# Side-chain replacements in a minibinder against a polyhydroxyalkanoic acid system protein

The target was a polyhydroxyalkanoic acid system protein from Pseudobdellovibrionaceae.

Target sequence: MPKVTIDHKSTLSPQDAFAKIKTFFESDQDIRRLDPNLTCSFVEAQLRGKATGKQFKADISVSGVGAGSLVNVVVDLPLLLTPLKGKIQETIQKKLSKYVT

Starting binder sequence: DEEEEEEIDDRVLRRVLRRMRRLLRRNIDAEEIRFGLRFVKRFFPGSPEQRRAFRRLERAVRRALRRQ

Backbone model:
């Protein structure tokens, strides 16, 4: 099971970054088109989240770094997508940079 | 710019296509292949040649699922 790991540094507080991530996973059109039955679970007290689809999973966590935060996303993808792992990592990083400044 | 989106290496897409074809020939993981096709089509469409190859594979997968 290939894992794509993204670490994204944000100037937002951990709580603000978590709120942005939660909104992204709950409303992004690309994610919804990929899996309309995606289920998400977010625990604000722990700044952790999970997104589970038929063929992929994502684990989200946010921690404090100075006055800002570090967003970690780990995505489990189908094995057949392994040749695209690097491109998928780049795509997720770009989306995080757009939504979580 | 949109030109950067077309810089995805067709060699990578051809490798994914080969994997999907092998799995389909064995009639294994048809649901995973369908997900993979949807994923690639949405995020990594590639050249017109690659898009046509994935569309042909998509039709073959659909046929295989209906014969079960």
């Amino acid at each position: 099971m290939p894992k794509v790991t993204i670490d994204h540094k944000s100037t937002l507080s951990p709580q603000d970054a978590f709120a942005k991530i939660k909104t992204f996973f709950e409303s992004d059109q690309d994610i919804r088109r990929l899996d309309p039955n995606l289920t998400c679970s977010f625990v604000e007290a722990q700044l952790r989240g999970k997104a589970t689809g038929k063929q992929f999973k994502a684990d989200i966590s946010v921690s404090g770094v100075g006055a800002g935060s570090l967003v970690n996303v780990v995505v489990d993808l189908p094995l057949l997508l392994t040749p695209l792992k690097g491109k998928i990592q780049e795509t997720i990083q770009k989306k995080l940079s757009k939504y979580v400044t | 710019d949109e030109e950067e989106e077309e810089e995805i290496d067709d060699r990578v897409l051809r490798r994914v296509l080969r994997r999907m074809r092998r799995l389909l020939r064995r009639n294994i993981d048809a649901e995973e292949i369908r997900f993979g096709l949807r994923f690639v089509k949405r995020f990594f469409p590639g050249s017109p040649e690659q898009r046509r190859a994935f569309r042909r594979l998509e039709r073959a997968v659909r046929r295989a699922l209906r014969r079960q």

All structures and binding effects described here were predicted by computation, not measured.

## The two helices and the target's hydrophobic patch

Trial 1 changed the binder's valine 16 to alanine and phenylalanine 35 to tyrosine, and the pair was inferior by the score. In the starting design, which remained the template, Val16 in helix 1 lay against target Pro83 and Leu84, while Phe35 in helix 2 met target Gln55, Phe56 and Pro78. The variant could not be placed reliably on the target. Either the lost nonpolar bulk or the added hydroxyl could have been responsible.

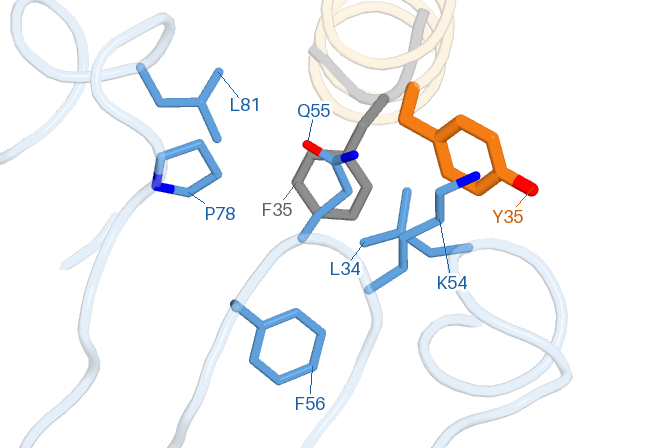
Phenylalanine 35 to tyrosine near target Gln55, Phe56 and Pro78, with the old side chain gray, the new one orange and target residues blue. Here and below, any dashes link polar atoms that lie close in one sampled model; the text follows the consensus of the predictions, so the two can differ.

Trial 2, phenylalanine 39 to valine in helix 2, was predicted to boost binding and became the template. The ring had touched target Leu34, Leu81 and Ile88, whereas valine reached only Leu34. Its neighbors gained, however: binder Phe35 met target Leu81, Arg38 hydrogen-bonded to the backbone of target Leu34, and Arg42 packed against target Asp30. The smaller side chain probably let the helix settle more comfortably.

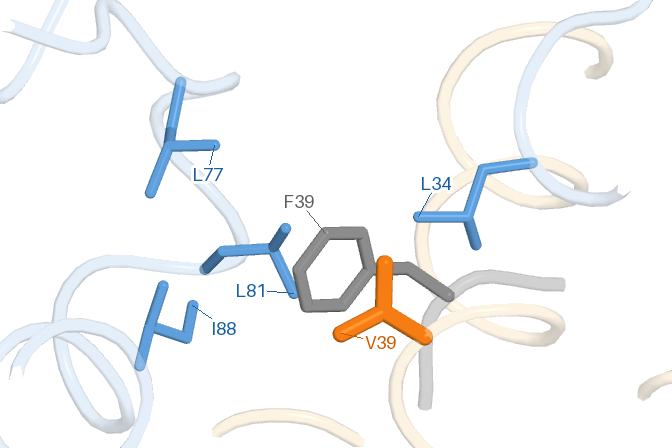
Phenylalanine 39 to valine among target Leu34, Leu77, Leu81 and Ile88.

Trial 3 took glutamate 32 to tyrosine, also in helix 2, and underperformed in silico. Glutamate had rested on target Gln55, Pro78 and Leu80. Tyrosine kept the last two and formed hydrogen bonds to the backbone of target Leu79 and Leu80, but binder Phe35 lost target Leu81. The ring may have been too bulky here despite its new bonds, and it was not kept.

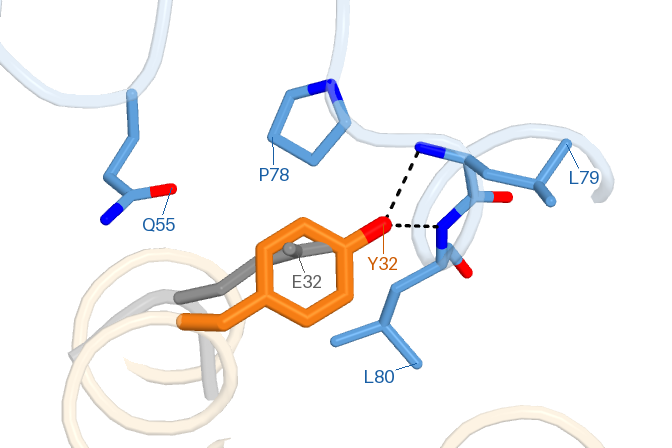
Glutamate 32 to tyrosine beside target Gln55, Pro78, Leu79 and Leu80.

In trial 4, valine 16 to leucine came out about level with the template, which stayed in place. The longer side chain kept target Leu84 and traded Pro83 for Leu80. Meanwhile, binder Val12 lost target Leu84, and Glu32 gained a hydrogen bond to the backbone of target Leu80. Either aliphatic residue seemed to suit this greasy surface.

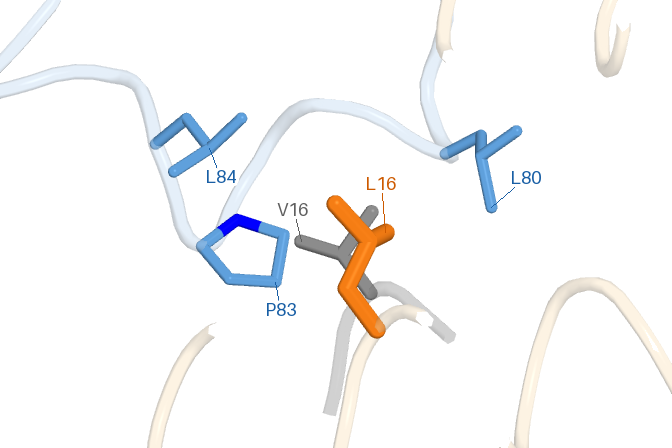
Valine 16 to leucine facing target Leu80, Pro83 and Leu84.

Replacing glutamate 32 with alanine in trial 5 gave a design that was superior by the score, and it became the template. Of glutamate's partners, target Gln55, Pro78 and Leu80, alanine retained only Pro78. Glutamate had formed no salt bridge, so removing it may have spared the cost of holding a charge against a mostly nonpolar surface. Together with the tyrosine result, this suggested a preference for something small and uncharged.

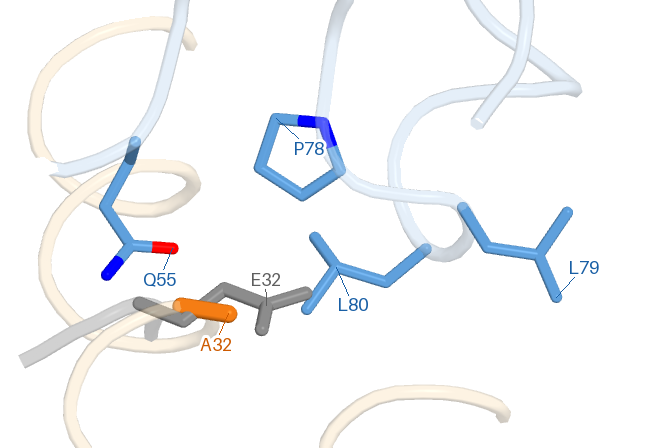
Glutamate 32 to alanine beside target Gln55, Pro78, Leu79 and Leu80.

## The loops and the central contact surface

Trial 6 changed aspartate 29 to glutamate, in the loop before helix 2, and was predicted to diminish binding sharply. Neither residue made a lasting contact with the target. Even so, binder Arg15 and Arg19 both lost target Pro83, and Arg19 lost its hydrogen bond to the backbone of target Leu79, while Val39 gained target Leu81. Aspartate often stabilizes the start of a helix, so the longer side chain may have disturbed the binder's own geometry. Asp29 stayed.

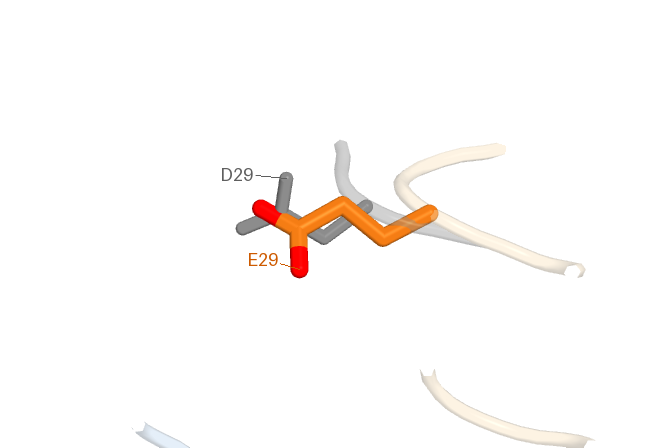
Aspartate 29 to glutamate, with no target residue close enough to be drawn.

Trial 7 combined arginine 19 to leucine with valine 39 to phenylalanine, and was far inferior by the score. Arg19 in helix 1 had hydrogen-bonded to the backbone of target Leu79 and lain against Pro83. Leucine, whose side chain cannot form that bond, touched only Leu80. The restored Phe39 reached target Leu34 and Ile88, but binder Arg38 lost its bond to the Leu34 backbone, reversing a gain from trial 2. Both replacements could have contributed, and neither was kept.

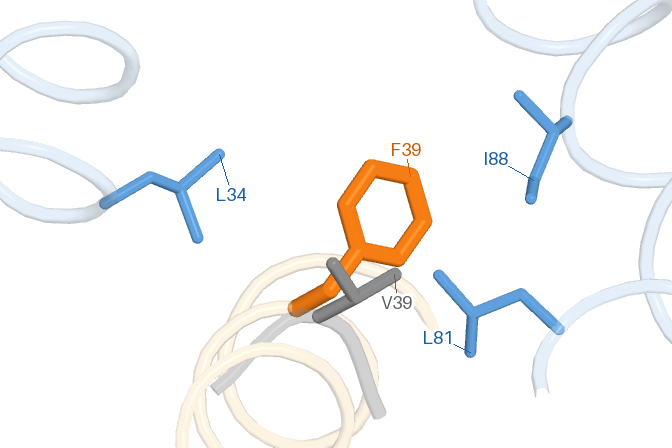
Valine 39 to phenylalanine among target Leu34, Leu81 and Ile88.

Valine 12 to glutamine and phenylalanine 35 to methionine, tested together in trial 8, underperformed heavily in silico and were dropped. Val12 in helix 1 had covered target Pro83 and Leu84, and Phe35 had spanned target Gln55, Phe56, Pro78 and Leu81. No dependable arrangement of the complex emerged. A polar amide on a hydrophobic patch and a flexible chain in place of a rigid ring were both plausible causes, and the trial could not separate them.

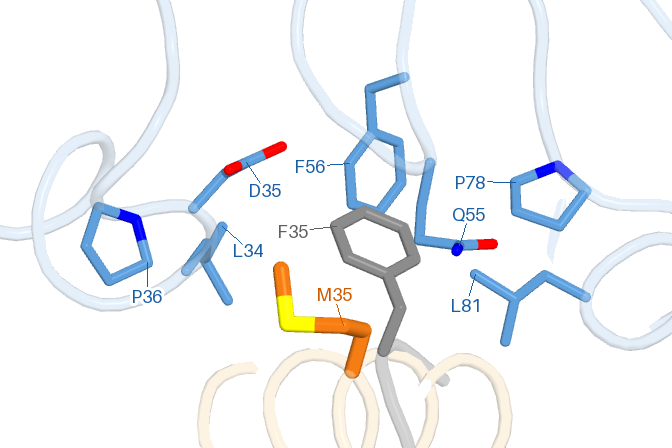
Phenylalanine 35 to methionine near target Leu34, Gln55, Phe56, Pro78 and Leu81.

Trial 9, proline 45 to glycine in the loop after helix 2, fell far below the template by the score. Neither residue touched the target consistently. Binder Val39 picked up target Leu81, but Val12 lost target Leu84, and Arg19 lost both target Pro83 and its bond to the Leu79 backbone. Proline restricts the chain and glycine frees it, so a looser loop may have shifted the binder. Pro45 was retained.

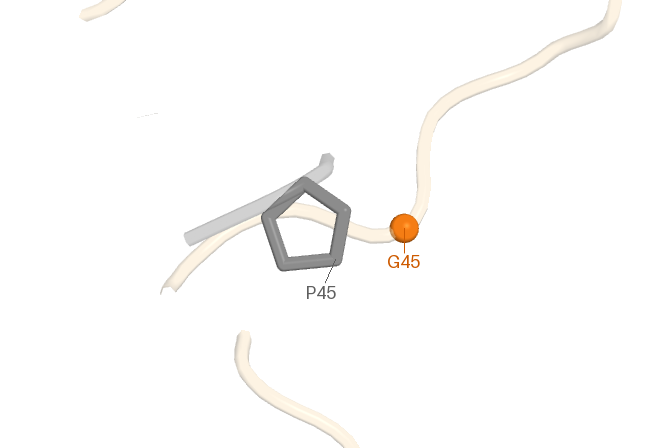
Proline 45 to glycine, with no target residue near enough to show.

For trial 10, valine 40 to alanine in helix 2, the prediction was greatly diminished binding. Valine had only grazed target Leu84, and alanine made no persistent contact. Binder Val39 gained target Leu81 and Ile88, while Arg15 and Arg19 lost target Pro83 and Arg19 lost its backbone hydrogen bond. Val40, which was kept, may have mattered mainly for packing within the binder.

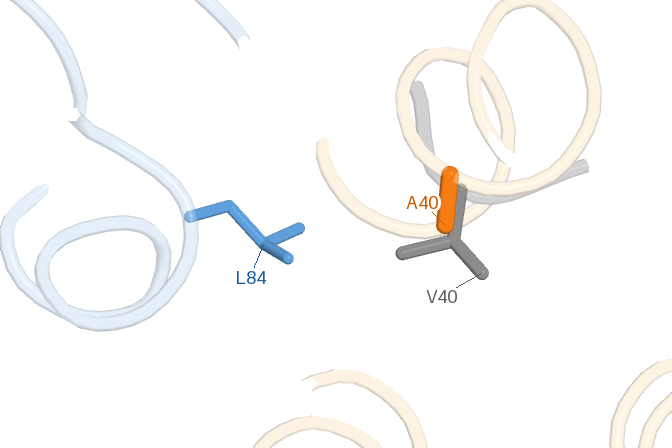
Valine 40 to alanine near target Leu84.

Trial 11 changed valine 39 to glutamine and strongly underperformed the template in silico. Valine had rested against target Leu34, but with glutamine the binder's position became too uncertain to assign contacts. An amide among leucines and isoleucine would probably lack hydrogen-bonding partners. Of the three residues tried here, the small, nonpolar valine fared best, and it stayed.

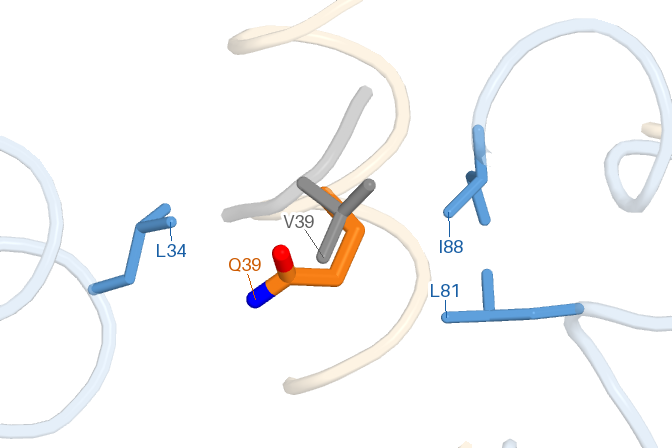
Valine 39 to glutamine among target Leu34, Leu81 and Ile88.

## Helix 1 and the end of helix 2

Trial 12 paired aspartate 9 to lysine with valine 12 to isoleucine, both in helix 1, and outperformed the template in silico. Position 9 had no stable target contact before or after. Ile12 kept valine's contacts with target Pro83 and Leu84 and also reached Lys87. That extra reach offered a plausible explanation, but the charge reversal next to the binder's acidic N-terminus could also have helped. Both replacements entered the template.

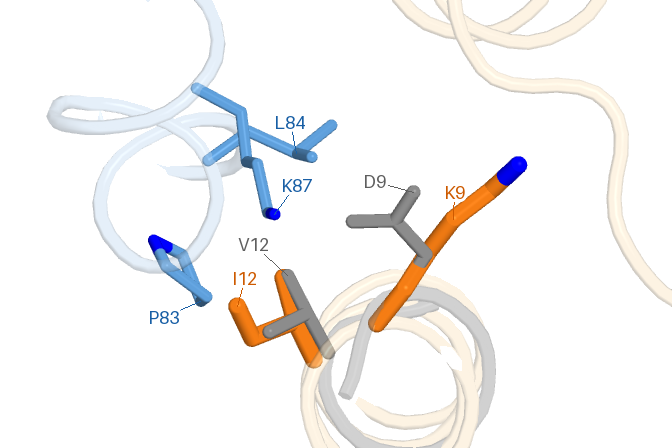
Valine 12 to isoleucine and aspartate 9 to lysine, shown with target Pro83, Leu84 and Lys87.

Arginine 42 to tyrosine, in trial 13, was predicted to diminish binding substantially and was not adopted. Arg42 in helix 2 had formed a salt bridge with target Asp30, despite lying near the positive target Arg33. Tyrosine packed against and hydrogen-bonded to target Asp30 and Lys95, but these neutral bonds apparently could not replace the charge pair. Binder Val39 gained target Leu81 and Ile88, and Phe43 also gained Ile88. However, binder Ile12, Ala32 and Ile33 lost target Lys87, Pro78 and Leu80, respectively.

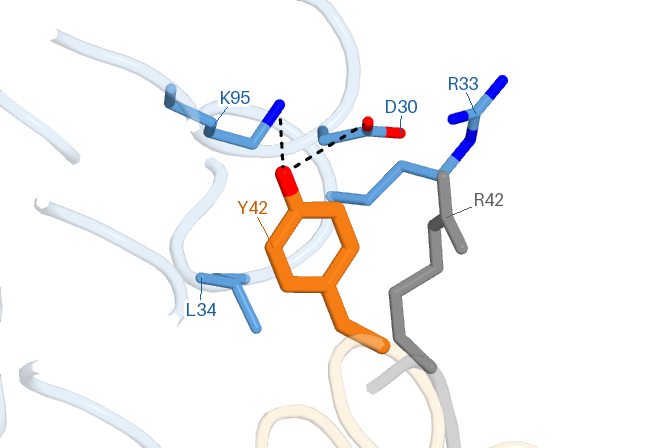
Arginine 42 to tyrosine near target Asp30, Arg33, Leu34 and Lys95.

Trial 14 tested valine 40 to alanine on the updated template, and it was again far inferior by the score. This time both residues just brushed target Leu84. Binder Val39 gained target Leu81 and Ile88, while Ile12, Ala32 and Ile33 lost the same partners as in trial 13. So slight a direct contact did little to explain the penalty, which again suggested a structural role. Val40 remained.

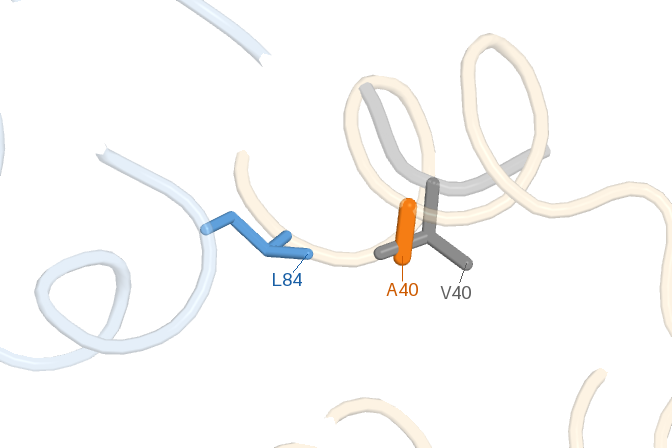
Valine 40 to alanine on the updated template, beside target Leu84.

In trial 15, phenylalanine 43 to leucine underperformed by a wide margin in silico. The ring, at the end of helix 2, had spanned target Asp30, Leu34, Thr91 and Lys95. Leucine kept only Thr91 and otherwise lay against Leu84 and Lys87. Binder Val39 again gained target Leu81 and Ile88, but Ile12 lost target Leu84 and Lys87, Arg15 lost target Pro83, and Lys9 came near the like-charged target Lys87. Leucine was probably unable to cover the same broad surface, and Phe43 was kept.

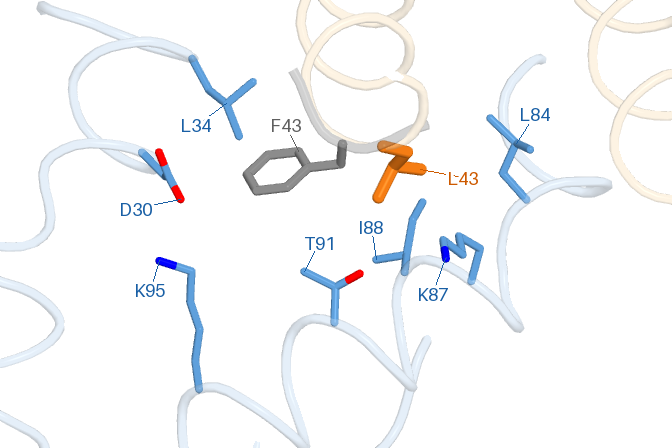
Phenylalanine 43 to leucine among target Asp30, Leu34, Leu84, Lys87, Thr91 and Lys95.

Trial 16 changed phenylalanine 44 to valine in the adjoining loop and left predicted binding essentially unchanged, so the template stood. Valine touched the same target residues, Leu84, Lys87 and Ile88, suggesting that a ring was not essential. Binder Arg42 also packed against target Arg33. The gains at Val39 and losses at Ile12, Ala32 and Ile33 matched those in trial 14, so that shift alone could not explain the earlier penalties.

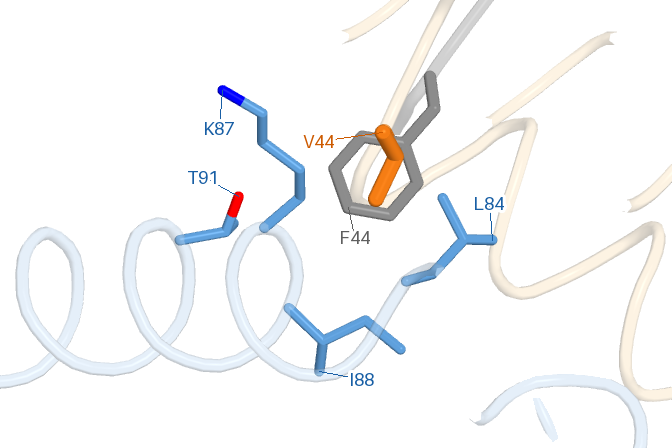
Phenylalanine 44 to valine beside target Leu84, Lys87, Ile88 and Thr91.

## What the predictions favored at this interface

The best design came from trial 12 and carried Lys9, Ile12, Ala32 and Val39. It was far superior to the starting design by the score, and its interface was modelled with confidence.

Final binder sequence: DEEEEEEIKDRILRRVLRRMRRLLRRNIDAEAIRFGLRVVKRFFPGSPEQRRAFRRLERAVRRALRRQ

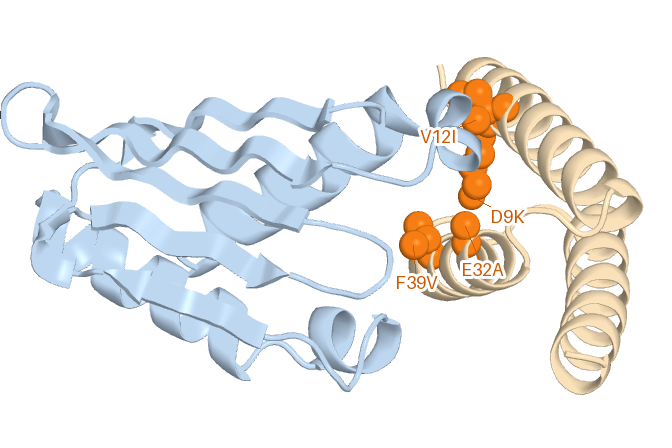
The whole final complex, with the target pale blue, the binder pale orange and the side chains that differ from the start as orange spheres.

The predictions favored nonpolar coverage of the target's stretch from Pro78 to Ile88 and of its Leu34. On binder helix 1, Ile12 and either valine or leucine at 16 suited this surface, while Met20 and Leu23 met target Leu80. On helix 2, positions 32 and 39 did best with small nonpolar side chains, even though larger ones touched more of the target. Phenylalanine was preferred at 43, whereas 44 also accepted valine. Phe35 made broad contacts and Arg19 touched target Leu80 and Pro83, but neither was replaced alone.

The favored polar contacts were binder Arg42's salt bridge to target Asp30 and Arg38's hydrogen bond to the backbone of target Leu34. The predictions argued against bulk or negative charge at binder position 32, a ring or an amide at 39, and giving up the positive charge at 42. They also favored leaving binder Asp29, Val40 and Pro45 alone, since these residues hardly met the target yet probably held the binding surface in shape.